The starting design is a 121-residue nanobody directed at the EIIB domain of the glucose-specific PTS component EIICB from Salmonella typhimurium.

Target sequence: SEMAPALVAAFGGKENITNLDACITRLRVSVADVAKVDQAGLKKLGAAGVVVAGSGVQAIFGTKSDNLKTEMDEYIRNS

Starting nanobody: EVQLVESGGRLVRTGGSLRLSCAASGDTSGIEVTGWFRQAPGKEREVVAEISRRSPRKWHADFVKGRFTISRDNAKNTVYLQMNSLKPEDTAVYYCAALDEDRYGIFSEHWGQGTQVTVSS

All structures and binding effects here are computed, and none has been tested experimentally. Residues are numbered sequentially along each chain, not by an antibody scheme.

The nanobody sits against the target loop C23, I24 and T25. In its CDR2, E50 hydrogen-bonds to the backbone of target I24 and T25 and to the T25 side chain. Binder W59 lies against target C23, I24 and R28 and hydrogen-bonds to the backbone of A22. Binder V33, R57 and L99 also touch this loop.

In CDR3, F107 rests on target F61 and G62, and E109 forms a salt bridge with target R26. Framework residues F37, V47 and E44 meet target R26, the pair C23 and R28, and A53, respectively. Each trial mutates the baseline, the best nanobody so far.

## Trial 1: R54D+I106V+F107E

Following R54D+I106V+F107E, the nanobody is predicted to bind more weakly. Positions 54 and 106 make no stable target contact before or after. At 107, glutamate only grazes target F61, G62 and T63, so a charged group may be a poor substitute for the ring's packing. Elsewhere, binder E32 and R57 gain contacts with target T63 and D66, but binder E109 loses its salt bridge and E44 leaves target A53. No single mutation can be blamed, and none is kept.

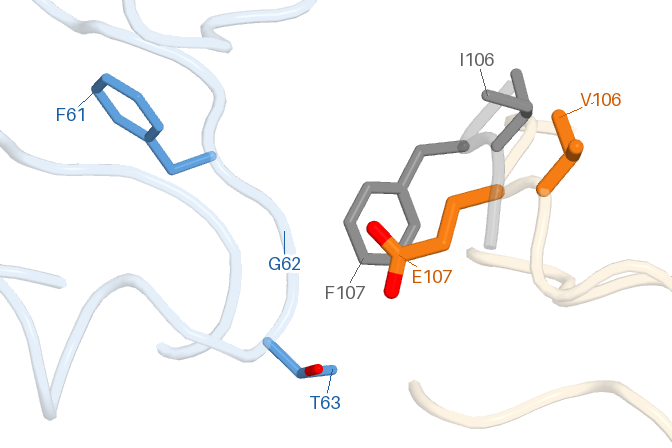
F107E and I106V near target F61, G62 and T63, with old side chains in gray, new ones in orange and target residues in blue. These views use one predicted model apiece and draw its polar contacts as dashes; the description keeps to bonds found in a majority of the models.

## Trial 2: R57M+L99H

R57M+L99H seems to hurt predicted binding. Methionine still touches target I24, histidine still touches target T25, and binder W59 and F107 add packing against target A22 and I60. These contacts do not explain the decline. The starting design remains the baseline.

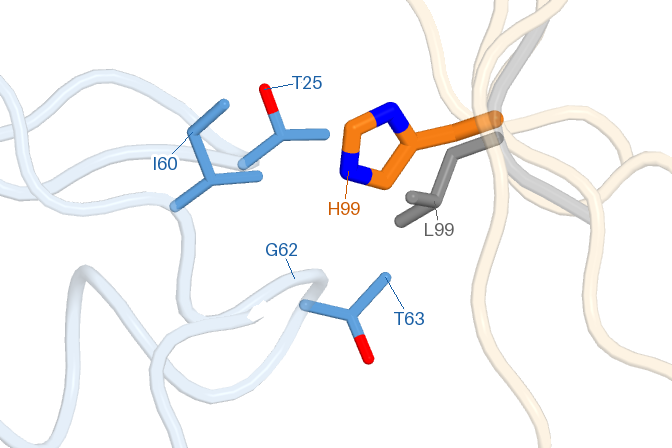
L99H with target T25, I60, G62 and T63.

## Trial 3: V33M+E50F+S52F

With V33M+E50F+S52F, predicted affinity falls sharply. The variant cannot be placed reliably on the target, so its contacts are unknown. All three side chains grow beside target I24, and phenylalanine cannot make the hydrogen bonds of binder E50. Crowding and lost polar contacts are both plausible causes. The set is dropped.

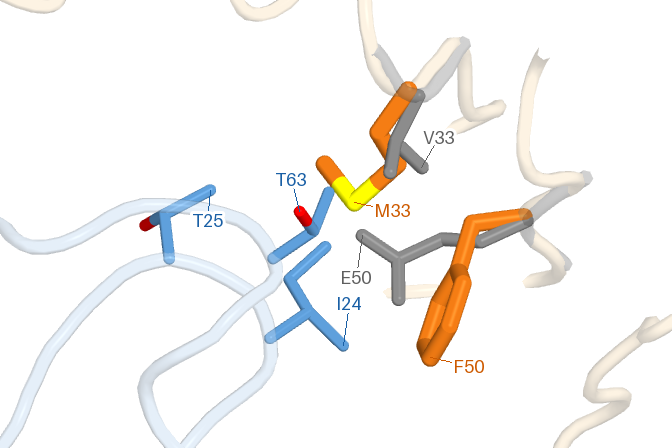
E50F and V33M with target I24, T25 and T63, the old binder overlaid on the new pose.

## Trial 4: E109F

If we introduce E109F, what we see in the model is steady binding. This CDR3 residue trades its salt bridge with target R26 for packing on target T25. Binder E101 and F107 gain contacts with target T63 and I60, while binder E44 and W59 lose theirs with target A53 and I24. Gains and losses may roughly cancel, and the baseline keeps E109.

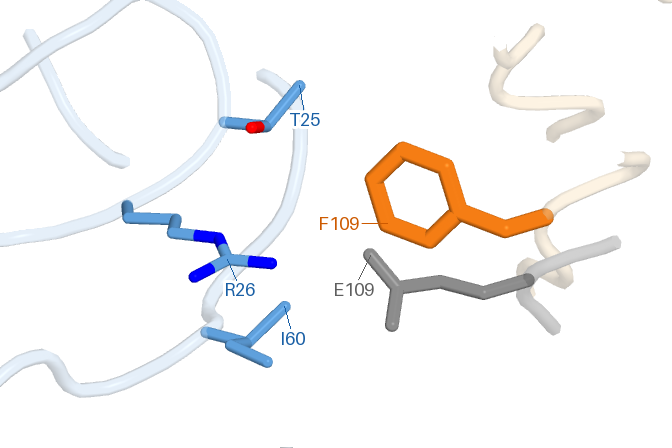
E109F with target T25, R26 and I60.

## Trial 5: R103P+F107L

The modelled grip of the R103P+F107L variant on the target tightens. Position 103 has no lasting target contact as either residue. Leucine at 107 settles against target A48, whereas phenylalanine lay on F61 and G62. The leucine may fit this patch better, or proline may restrict CDR3 to a useful shape, but the trial cannot separate the two. Both mutations enter the baseline.

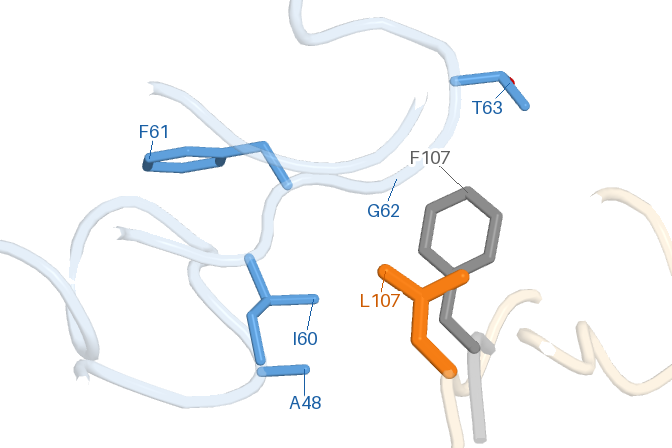
F107L with target A48, I60, F61, G62 and T63.

## Trial 6: E50M+W59D+L107W

The thing to know about E50M+W59D+L107W is that it greatly weakens the predicted interaction. No trustworthy binding arrangement emerges. Methionine lacks the carboxylate that held the backbone of target I24 and T25, aspartate lacks the broad ring that covered target C23, I24 and R28, and tryptophan adds bulk where leucine met target A48. Any of these could contribute, and the baseline stands.

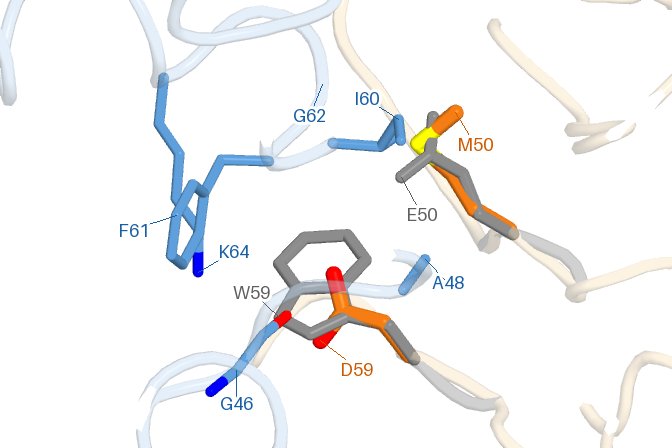
E50M and W59D with target G46, A48, I60, F61, G62 and K64, the old binder overlaid on the new pose.

## Trial 7: R57Y+W59Y

Following R57Y+W59Y, the nanobody is expected to bind much more weakly. Position 57 stays against target I24. Tyrosine at 59 still touches target C23 and I24, but it hydrogen-bonds to R28 instead of packing on it, and the bond to the A22 backbone disappears. This suggests that tryptophan's size and ring NH matter beyond aromatic character, although R57Y may share the blame. Neither is kept.

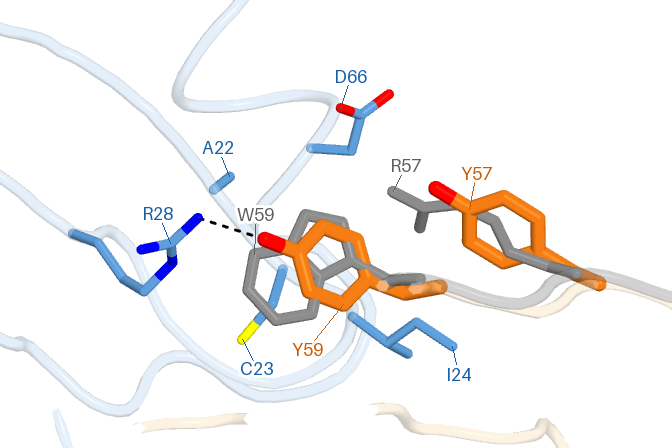
W59Y and R57Y with target A22, C23, I24, R28 and D66.

## Trial 8: G30S+K58I

G30S+K58I seems not to matter for computed binding. Position 30, in CDR1, has no regular contact with the target, and position 58 only brushes target I24 as either lysine or isoleucine. Binder L107 picks up target G62 without evident benefit. The baseline is unchanged.

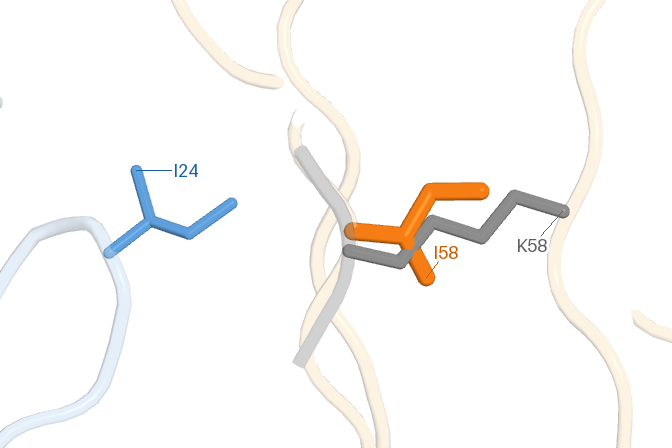
K58I with target I24.

## Trial 9: E32N+R57Y+W59K

With E32N+R57Y+W59K, modelled affinity drops steeply, and the nanobody's placement becomes uncertain. Beforehand, binder E32 only skims target T63 and binder R57 leans on target I24, while W59 is extensively engaged. A flexible, positive lysine seems a poor replacement for a flat ring beside target R28, though its effect is not isolated. All three are discarded.

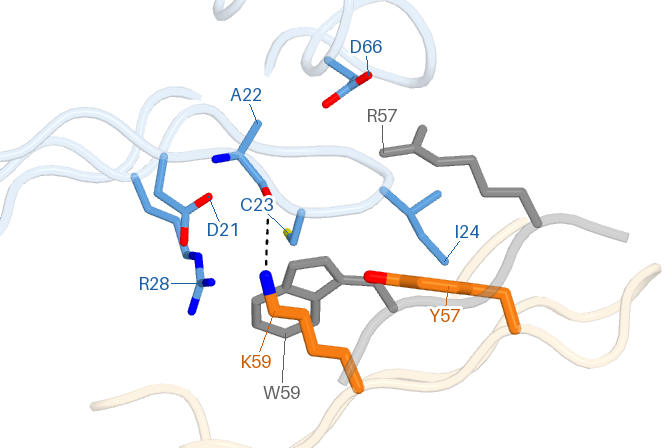
W59K and R57Y with target D21, A22, C23, I24, R28 and D66.

## Trial 10: S108T

If we introduce S108T, the prediction is slightly tighter binding. Neither serine nor threonine consistently touches the target, so contacts offer no explanation. The branched threonine might steady CDR3 between binder L107 and E109, which both reach the target. S108T joins the baseline.

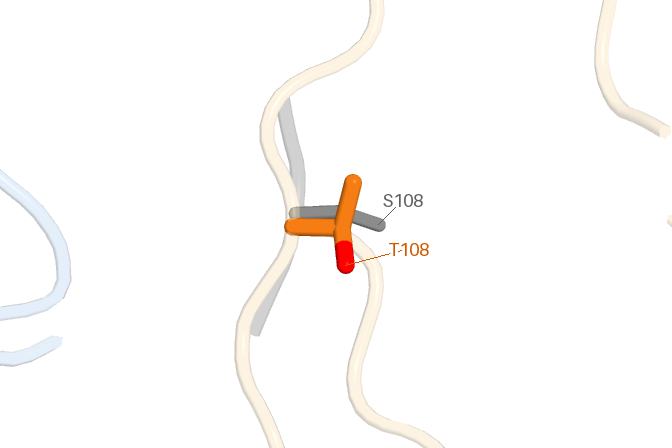
S108T, with no target residue near enough to be drawn.

## Trial 11: S52M+R57W+E109Y

The predicted grip of the S52M+R57W+E109Y variant loosens considerably. Methionine at 52 now presses on target I24, as does tryptophan at 57. Tyrosine at 109 gives up the salt bridge with target R26 for a hydrogen bond to T25 and packing on I60, and binder L99 loses contact with target G62.

Since E109F lost the same salt bridge at no clear cost, that loss alone is an unconvincing explanation. Too much bulk around target I24 is one possibility, and a poor fit of the tyrosine is another. The baseline stays.

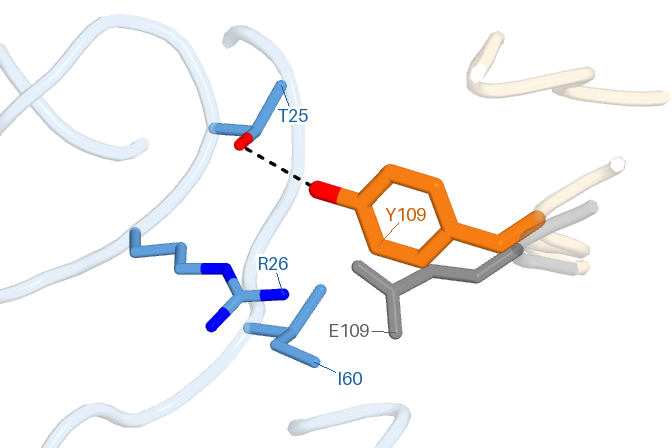
E109Y with target T25, R26 and I60.

## Trial 12: G30S+S52T+K58T

The thing to know about G30S+S52T+K58T is that it slightly strengthens the modelled interaction. Position 30 remains without a stable contact, and 58 still only brushes target I24. Threonine at 52, a methyl group larger than serine, turns a glancing touch on I24 into packing. That is a plausible source of the gain, though the mutations arrive together. All three are carried forward.

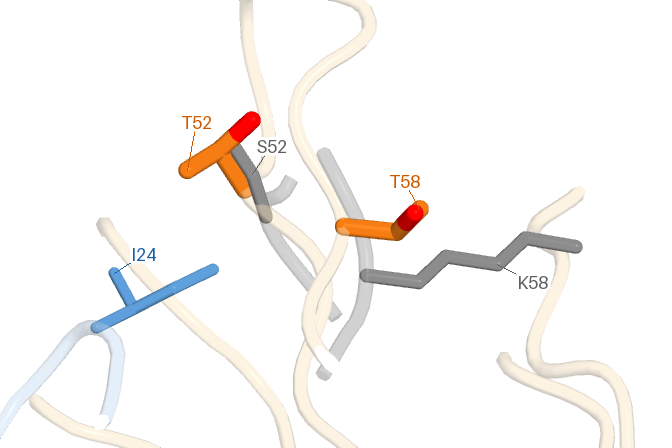
S52T and K58T with target I24.

## Trial 13: S29F+T52S+R54D

Following S29F+T52S+R54D, the nanobody is predicted to bind about as strongly as before. Positions 29 and 54 stay out of regular contact, and serine at 52 gives up the packing on target I24. Meanwhile, binder E46 gains a salt bridge with target R28 and a hydrogen bond to target Q58. These may compensate, or the threonine methyl may simply matter little. The baseline retains T52 and takes neither of the other mutations.

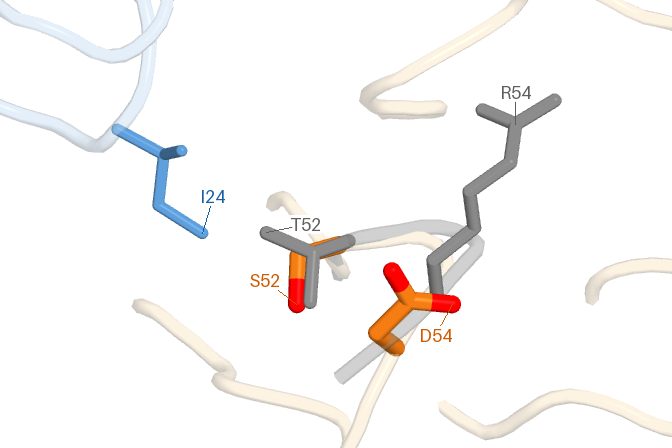
T52S and R54D with target I24.

## Trial 14: T58I

T58I seems to make no real difference to predicted binding. Either residue makes only marginal contact with target I24, and a new hydrogen bond from binder R57 to the backbone of target T63 brings no clear gain. As in trial 8, a more hydrophobic side chain here appears to have little to pack against. T58 stays.

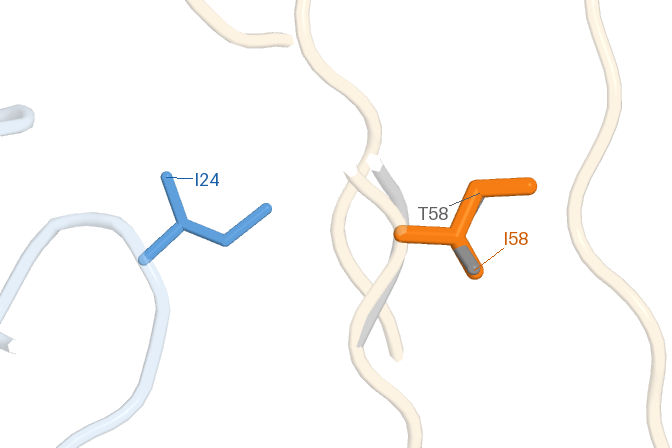
T58I with target I24.

## Trial 15: W59T

With W59T, computed affinity falls a long way. Threonine keeps contact with target I24 but loses C23, R28 and the hydrogen bond to the A22 backbone. Binder E50 also loses its packing on target T25 and its bond to that residue's backbone. A new backbone hydrogen bond from binder R45 to target Q58 does not make up the difference. This single mutation isolates the importance of W59, which seems both to cover the target loop and to help keep E50 seated. It is rejected.

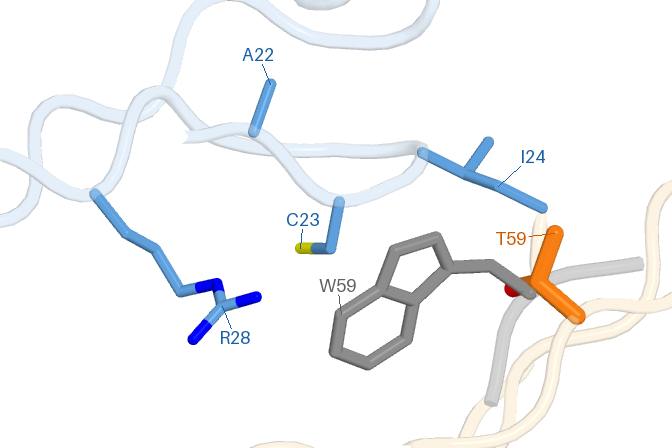
W59T with target A22, C23, I24 and R28.

## The resulting design and what the target favors

The best design is the baseline set in trial 12, carrying G30S+S52T+K58T+R103P+F107L+S108T. It is predicted to bind far better than the starting nanobody, and its interface is modelled with confidence.

Final sequence: EVQLVESGGRLVRTGGSLRLSCAASGDTSSIEVTGWFRQAPGKEREVVAEITRRSPRTWHADFVKGRFTISRDNAKNTVYLQMNSLKPEDTAVYYCAALDEDPYGILTEHWGQGTQVTVSS

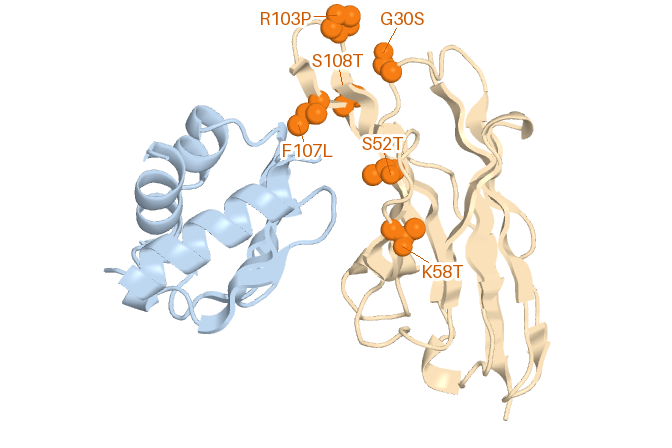
The whole final complex, with the target in pale blue, the binder in pale orange and side chains that differ from the start as orange spheres.

The predictions favor a binder that holds the target's A22 to T25 segment with tryptophan at 59 and glutamate at 50. Tryptophan supplies a broad surface and a hydrogen-bond donor, while glutamate accepts hydrogen bonds from the loop. Every variant that replaces either fares far worse, although only W59 is tested alone.

Around this core, binder V33 and R57 lie against target I24, and framework F37, E44 and V47 extend the interface over the target's strands, though these three are never varied. In CDR3, the favored design uses medium-sized hydrophobic side chains, with L99 on target T25 and G62 and L107 on target A48 and F61, accompanied by P103 and T108. Position 109 accepts either glutamate paired with target R26 or phenylalanine against target T25. A small residue, threonine or serine, suits 52, and 58 is tolerant.

The predictions argue most clearly against replacing W59. More tentatively, because the evidence comes from combined mutations, they argue against removing the carboxylate at 50, putting a negative charge at 107, or crowding target I24 with large side chains at 52 and 57.